# Mutating a minibinder against CsgH

The target is CsgH, a curli-like amyloid fiber formation chaperone from an unclassified Rhizobium.

Target sequence: MRERLKLICLCTMASLWSSSLVSAEETTDQIVNGKISDPRIAECGVRISSGLIVPFLEANADFDGSYEIAVSKHSSSGTSQTRQTNQIKGGAMAVVQIAVDVPATAELDLQVSDKEGRMVCVLQQTVNLEAGPLRI

Starting binder: QEYFDSLAVTVPDPKDGNKSLTFRIRVTAYADDNGNITDYEVTAEIESFEDSDFSDLNSTTEFIFSDKNGDKVYARFDLNEIIKELEKKLQ

Folding the sequences together gives this model.
């Protein structure tokens, strides 16, 4: 089987709609807390709302490092895995949001490291992602 | 051409949390005349972009798809390079 990689960067200027945020109209968020192993970290984990996956961190203002979030989605067609790596500067992570189609079963892996490469927070959790078109 | 899987990644502007960039990764499967999958294609498309400065982000995205037979498709996107290329084209 030949591996093929094709990167197509298509820019759509017509997508300049004024709101890229769908308001968080529901309060059924699932919070998965990480295992903290450093006193510089007060909280770490992942917030899940339907198919939207958002890492979070509360750390000392002098904490620098990086984090990696991996999402493995299992479906009838196979398994998709994405891995996002970002920096933590001054105790703040550059928060990415990962949206996956639902329903799905996902394995979450969050790893937070200091600038020396020491692991300060780890999360590994399997979650079921539910479709939720109506929240009354 | 059929969509086989997709996901979206939104990266916020580190200097203005009201601005963001969203891009979508797609896996497309191609089949022969008998319906056997012969190839996969991975693409990344920018779905939305606000006039933002992402130059301080050190962000990478890796994508792996494994089908039921264990065949894999791998892609890596250097988001900073993609954003810089987009910013040049919008000048």
């Amino acid at each position: 089987m030949r591996e093929r990689l094709k990167l197509i960067c298509l820019c759509t200027m017509a997508s300049l709609w004024s709101s890229s945020l769908v308001s968080a109209e529901e309060t059924t968020d699932q919070i998965v807390n990480g295992k903290i192993s450093d006193p510089r970290i007060a909280e770490c984990g992942v917030r899940i709302s339907s198919g939207l996956i958002v890492p979070f961190l509360e750390a000392n203002a002098d904490f620098d490092g990086s984090y990696e979030i991996a999402v493995s989605k299992h479906s009838s067609s196979g398994t998709s895995q994405t891995r996002q790596t970002n920096q933590i500067k001054g105790g703040a992570m550059a928060v990415v949001q990962i949206a996956v189609d639902v329903p799905a079963t996902a394995e979450l892996d969050l790893q937070v490291s200091d600038k020396e490469g020491r692991m300060v927070c780890v999360l590994q959790q399997t979650v079921n992602l539910e479709a939720g078109p109506l929240r009354i | 051409q059929e969509y086989f899987d997709s996901l979206a990644v939104t990266v916020p502007d580190p200097k203005d949390g009201n601005k963001s960039l969203t891009f979508r990764i797609r896996v497309t499967a191609y089949a022969d005349d008998n319906g056997n999958i012969t190839d996969y294609e991975v693409t990344a498309e920018i779905e939305s972009f606000e006039d933002s400065d992402f130059s301080d982000l050190n962000s990478t995205t890796e994508f792996i798809f494994s089908d039921k037979n264990g065949d894999k498709v791998y892609a890596r996107f250097d988001l900073n390079e993609i954003i810089k290329e987009l910013e040049k084209k919008l000048q």

Both the structures and the binding outcomes judged from their interfaces are computed, not measured.

## 1. A44M

A44, on binder strand 3, only grazes target L7. Methionine here is predicted to be neutral, so the starting design remains the baseline. The longer side chain makes the same marginal contact, apparently finding nothing more to bury against.

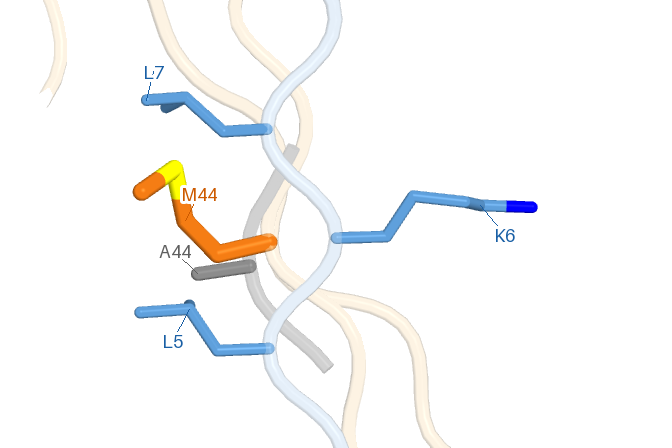
A44M near target L5, K6 and L7, with the old binder superposed on the new pose, the old side chain gray, the new one orange and target residues blue. In every panel, a dashed line is a polar contact in that particular model; only those that persist from model to model count as bonds in the text.

## 2. D39E+S66D

Binder D39 has no consistent partner, while S66, on strand 4, shares a backbone hydrogen bond with target T79. Predicted affinity is essentially unchanged, and neither mutation is kept. E39 forms a salt bridge with target R4, and D66 preserves the backbone bond. However, binder residues 58 to 60 lose contacts with target T85, N86 and Q87, so gains and losses may cancel.

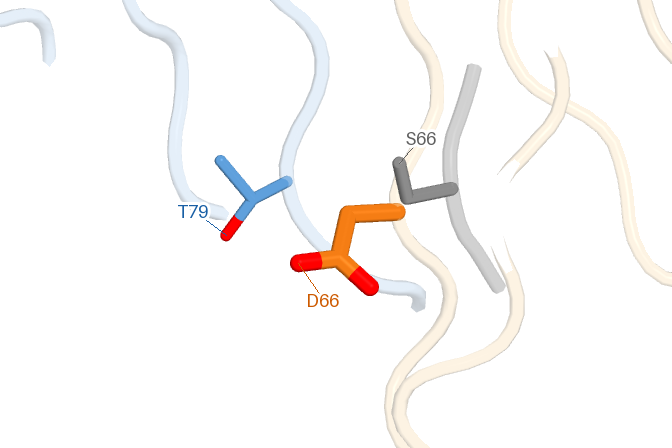
S66D beside target T79.

## 3. I64F

Binder I64 pairs through its main chain with target Q81. The mutant performs like the baseline in silico and is set aside. F64 keeps the pairing and lays its ring against target Q81 and R83, while binder K68 loses a hydrogen bond to target S76. Covering these flexible polar side chains probably yields little hydrophobic benefit.

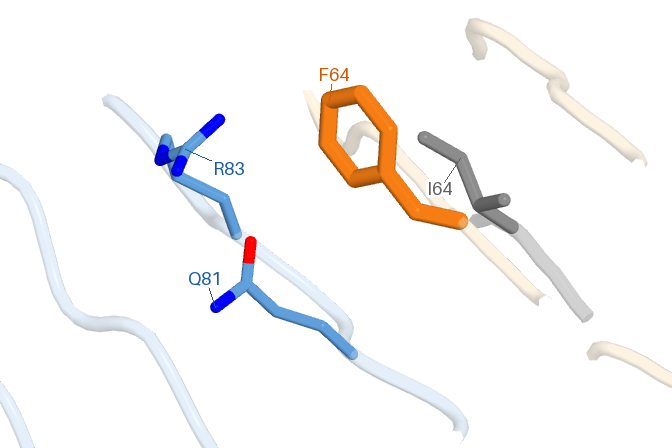
I64F with target Q81 and R83.

## 4. F4Y

F4, early in binder strand 1, rests against target S77. Adding a hydroxyl leaves the modelled interaction about as strong, and phenylalanine stays. The binder shifts, with Y4 leaving target S77 and merely brushing target D101, which suggests that the original ring contact is dispensable.

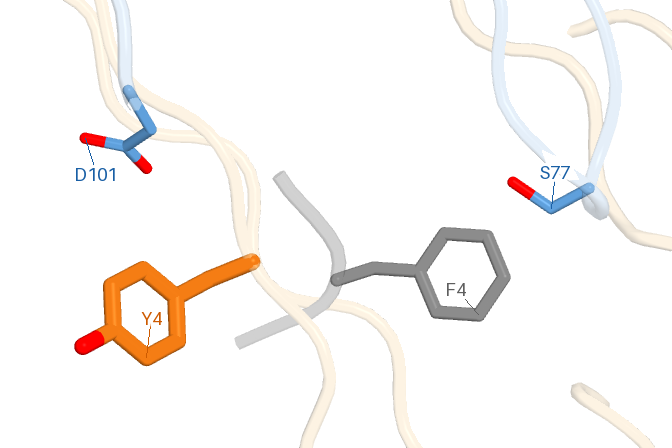
F4Y with target S77 and D101.

## 5. A8S

A8, on binder strand 1, makes a backbone hydrogen bond with target A99. With serine, predicted affinity increases, and this mutant becomes the baseline.

S8 makes the same bond, so the differences lie elsewhere. Binder S6 gains a hydrogen bond to target D101, and binder V9 and Y40 meet target Q84 and M1, while binder S59 and K68 lose contacts. Serine may suit a partly exposed strand better than alanine, but its own contacts do not explain the gain.

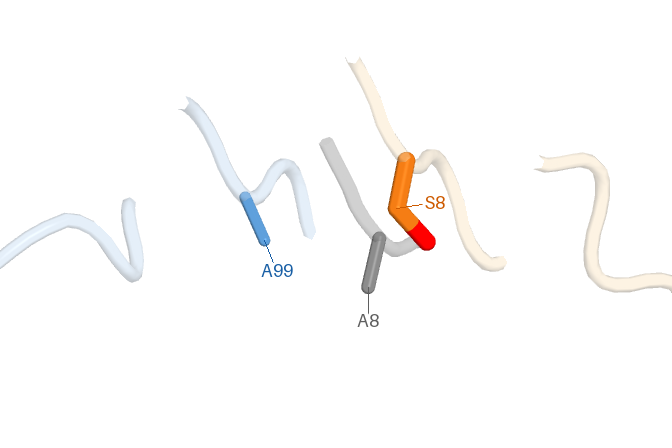
A8S opposite target A99.

## 6. P12T+S66T

Binder P12 lies against target A94, V95 and V96, and S66 has no persistent contact in this baseline. The double mutant outperforms the baseline in silico, and both mutations are carried forward.

In a shifted pose, T12 forms a backbone hydrogen bond with target V95, and T66 forms one with target T79. Binder P14 also settles against target M93 and A94, although the contacts gained with A8S drop away. Proline has no amide hydrogen to donate, whereas threonine has one and favors an extended backbone. Better strand pairing is thus a plausible cause, though neither mutation can be credited alone.

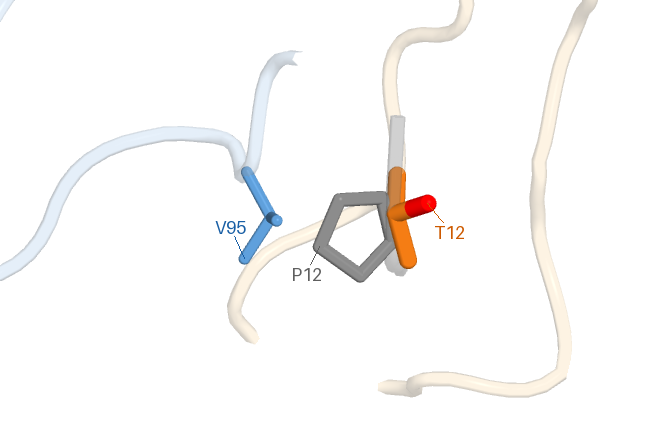
P12T opposite target V95, with the old binder superposed on the new pose.

## 7. K68T

K68, in the binder loop after strand 4, leans on target S76. Threonine is predicted to be neutral and is not adopted. T68 touches target S77 instead, seemingly an even trade between neighboring serines.

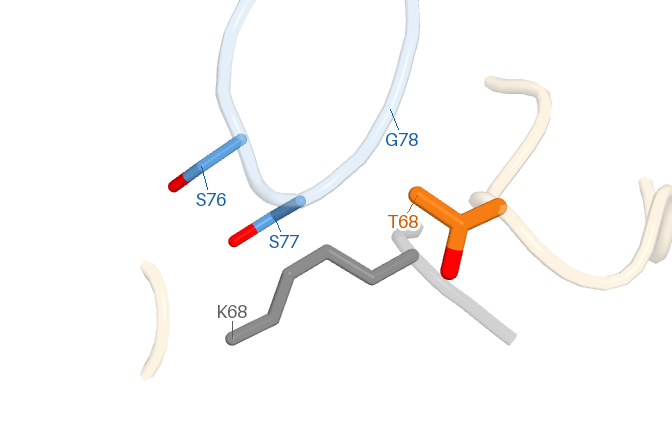
K68T beside target S76, S77 and G78.

## 8. Y74W

On binder strand 5, Y74 makes only glancing contact with target L5. Predicted affinity holds steady with tryptophan, so the baseline stands. The pose moves and W74 finds no lasting partner, suggesting that this position is too peripheral for a larger ring to help.

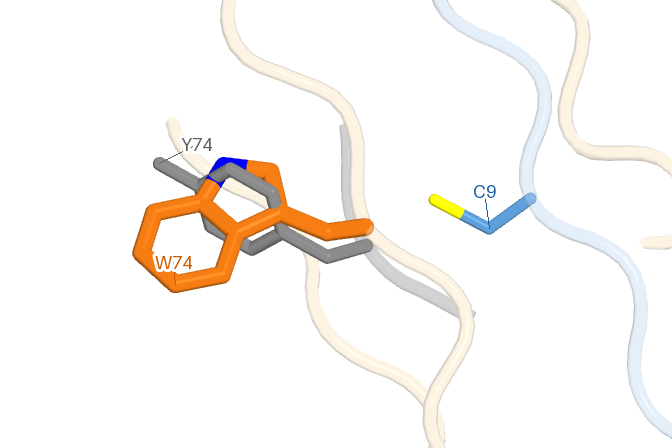
Y74W near target C9, with the old binder overlaid on the new pose.

## 9. T38I

T38, on binder strand 3, does not engage the target. The modelled interaction gets neither stronger nor weaker, and the mutation is dropped. Although the pose changes, I38 remains out of reach, presumably leaving its added hydrophobic surface unused.

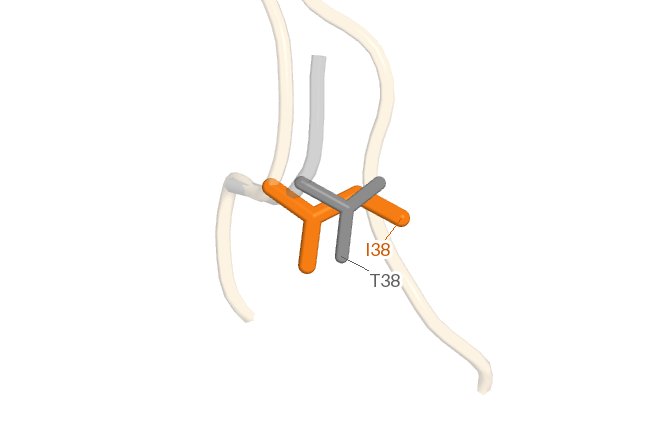
T38I with the old binder superposed on the new pose and no target residue close enough to draw.

## 10. E85R

E85 sits on the binder's helix without a regular target partner. Reversing its charge is predicted to be neutral, and glutamate is retained. The binder repositions, but R85 also makes no sustained contact, so charge here seems to matter little.

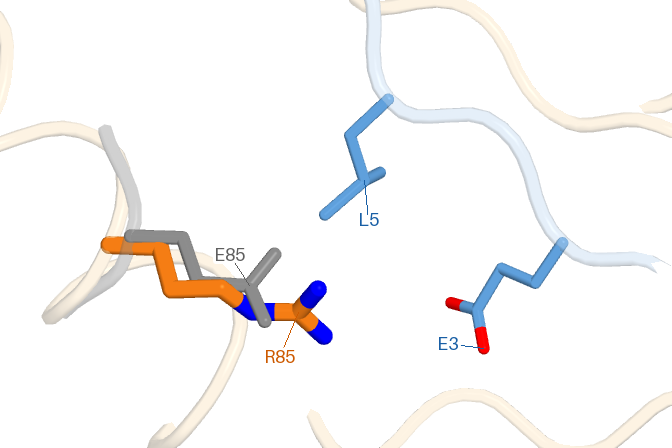
E85R near target E3 and L5, with the old binder overlaid on the new pose.

## 11. Y3F

Binder Y3 just reaches target D101. Without the hydroxyl, the mutant matches the baseline in silico and is not kept. F3 rests on target S77, and as at position 4, either aromatic residue appears acceptable.

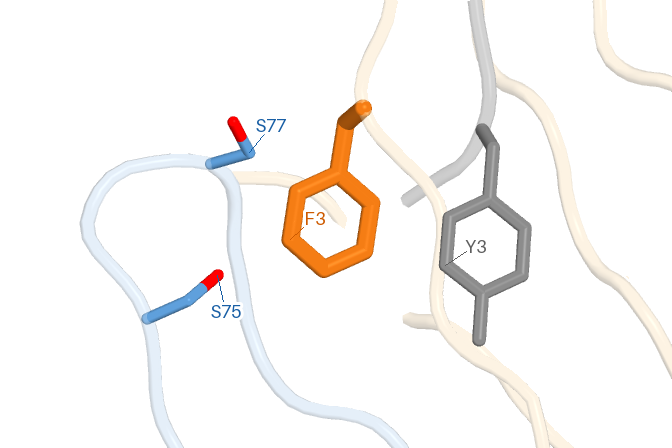
Y3F with target S75 and S77.

## 12. T12V+E62A

Binder T12 and E62 pair through their backbones with target V95 and R83, respectively. Predicted affinity decreases, and both mutations are discarded.

Both backbone bonds survive, and V12 adds packing against target V95. Elsewhere, binder V9 and T61 gain packing against target Q84, but binder S59 and T60 lose their hydrogen bonds to it. Alanine also removes a negative charge beside target R83, which may be costly. That is tentative, since the mutations come together and their baseline lacks a steady version of the salt bridge that E62 makes in the starting design.

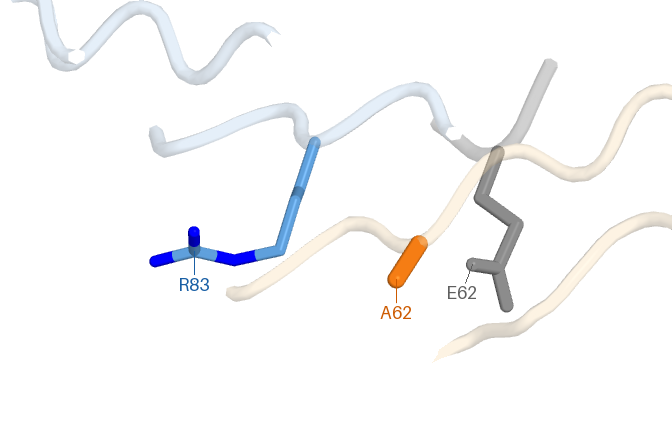
E62A opposite target R83.

## 13. Y40W+T66R

Binder Y40 has no stable contact in this baseline, and T66 is backbone-bonded to target T79. The pair is predicted to destabilize the complex severely and is rejected.

W40 skims target E3 and R4, and R66 keeps the backbone bond. The pose shifts, however, and binder F4, P14 and F65 lose their packing against target S77, M93 and G78, respectively. Either bulky replacement could be unseating the binder, and their effects cannot be separated.

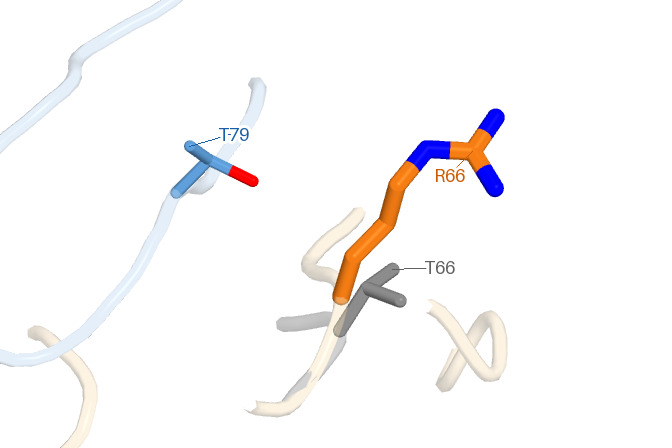
T66R beside target T79.

## 14. A44Y+V73D

In this baseline, binder A44 shares a backbone hydrogen bond with target I8, while binder V73 has no regular partner. Predicted affinity stays about level, and neither change is retained. The pose adjusts, and neither Y44 nor D73 holds on to the target, so the bond to target I8 is probably of little importance.

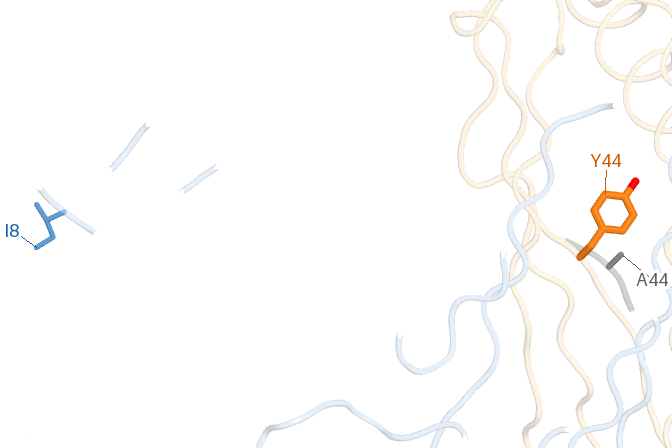
A44Y near target I8.

## 15. T12I

Binder T12 pairs with the main chain of target V95. Isoleucine is predicted to be neutral, so threonine stays. I12 preserves the bond and adds packing against the same valine, suggesting that the backbone matters more here than side-chain polarity. Tolerance of this similar β-branched residue also casts suspicion on E62A rather than T12V in mutant 12, without proving it responsible.

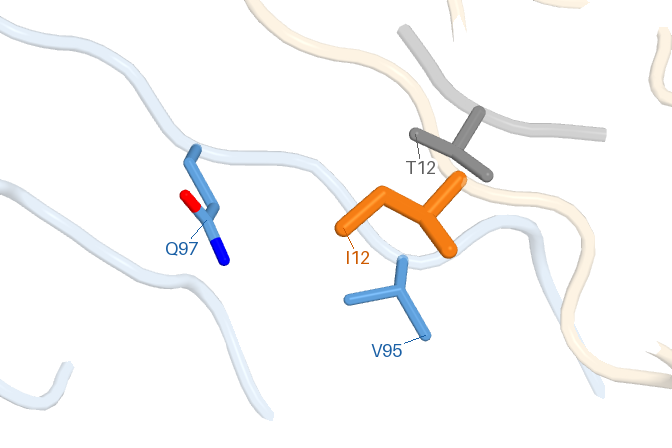
T12I with target V95 and Q97.

## 16. E41Y

E41, on binder strand 3, lightly touches target I8. The modelled interaction is about as strong with tyrosine, and the baseline is unchanged. Y41 makes no persistent contact, consistent with strand 3 lying outside the main interface.

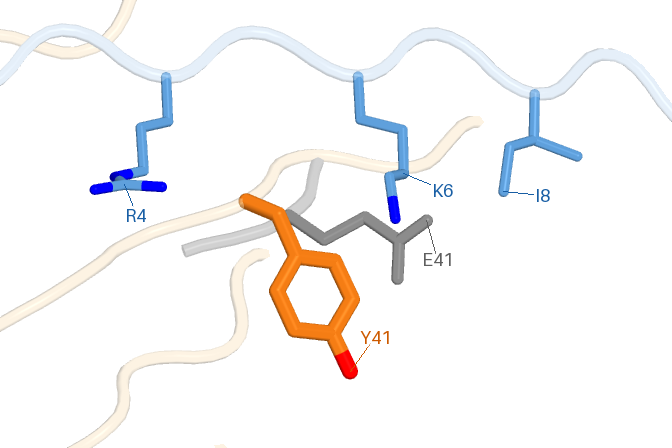
E41Y near target R4, K6 and I8.

## 17. N58F+A75V

N58, on binder strand 4, lies against target Q87 and hydrogen-bonds to it, while binder A75 grazes target L5. This mutant underperforms in silico and is dropped.

In the altered pose, F58 still touches target Q87 but loses the hydrogen bond, and V75 has no steady partner. A phenyl ring cannot replace the amide's polar interaction, which may explain the decline, although an effect of V75 cannot be excluded.

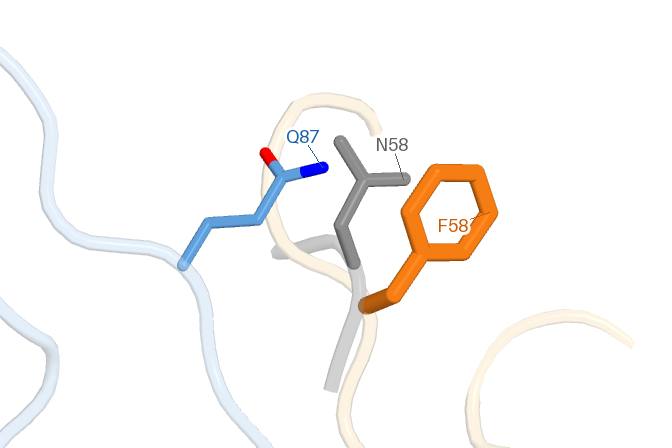
N58F beside target Q87.

## 18. S59G

Binder S59 hydrogen-bonds to target Q84 and N86. Removing its side chain is predicted to be neutral, and serine remains. G59 only brushes target residues 84 to 86, and binder T60 loses a bond to target Q84. As the pose shifts, though, binder N58 gains a backbone hydrogen bond to target N86 and binder P14 reaches target A92, which may compensate.

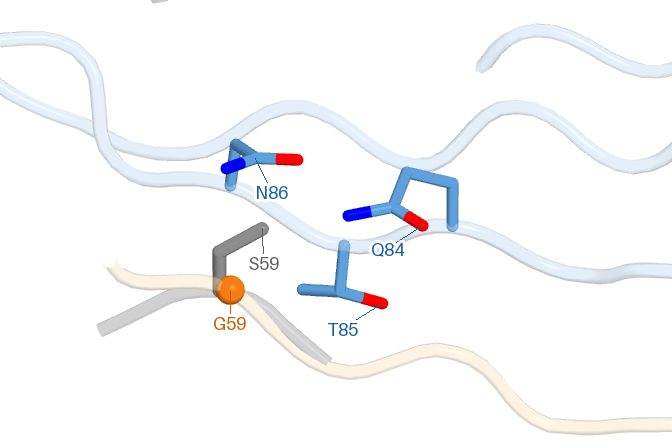
S59G with target Q84, T85 and N86, the old binder superposed on the new pose.

## 19. D13V

D13, on binder strand 1, has no consistent contact with the target. Valine is predicted to stabilize the complex and joins the baseline.

V13 itself only grazes target A94, but the pose shifts. Binder D5 gains packing against target S80, and binder L7 against target S80 and Q81, while binder P14, F63 and F65 give up some contacts. Valine favors β structure far more than aspartate does, so it may act by steadying the strand.

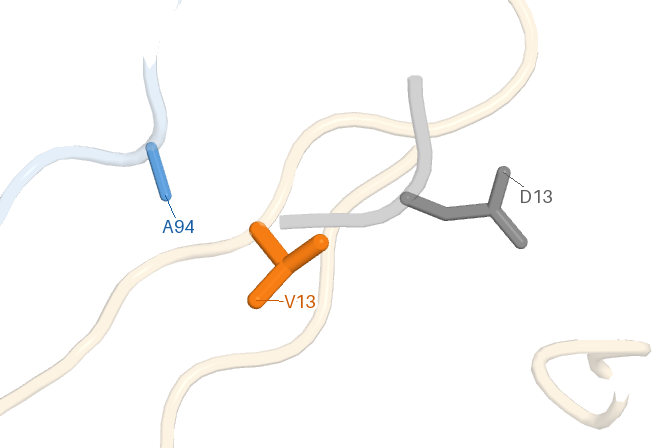
D13V near target A94, with the old binder overlaid on the new pose.

## The best design

The best design carries A8S+P12T+D13V+S66T. It outperforms the starting binder in silico by a wide margin, and its interface is predicted with confidence.

Final binder: QEYFDSLSVTVTVPKDGNKSLTFRIRVTAYADDNGNITDYEVTAEIESFEDSDFSDLNSTTEFIFTDKNGDKVYARFDLNEIIKELEKKLQ

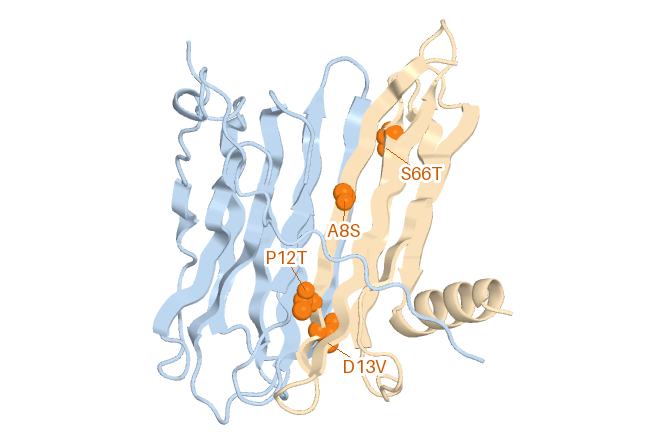
The final complex, with the target pale blue, the binder pale orange and the side chains that differ from the start as orange spheres.

## What CsgH wants from a binder

The predictions favor a binder that pairs its backbone with two target strands. On binder strand 1, S8, T10 and T12 bond to target A99, Q97 and V95. On strand 4 and the following loop, binder T60, E62, I64, T66 and K68 bond to target T85, R83, Q81, T79 and S77. The favored substitutions appear mainly to support this pairing: serine at 8, threonine or isoleucine at 12, valine at 13 and threonine at 66, the last tested only alongside P12T.

Between the paired positions, the final model uses hydrophobic side chains. Binder L7, V9 and V11 meet target V100, I98 and V96, and binder F63 and F65 cover target T82 and S80. Polar residues complete the fit, with binder D5 and E62 forming salt bridges to target K73 and R83, and binder S59 and T61 hydrogen-bonding to target Q84. Most of these positions are never mutated, so their importance is inferred from the structure.

The predictions also favor keeping an acid at binder position 62 and an amide at 58, and avoiding the bulky Y40W+T66R combination, although all of that evidence comes from double mutants. Larger or more hydrophobic side chains on binder strands 3 and 5 bring no predicted gain, nor does reversing a charge on the helix. The modelled improvements all come from modestly sized residues within the two pairing strands.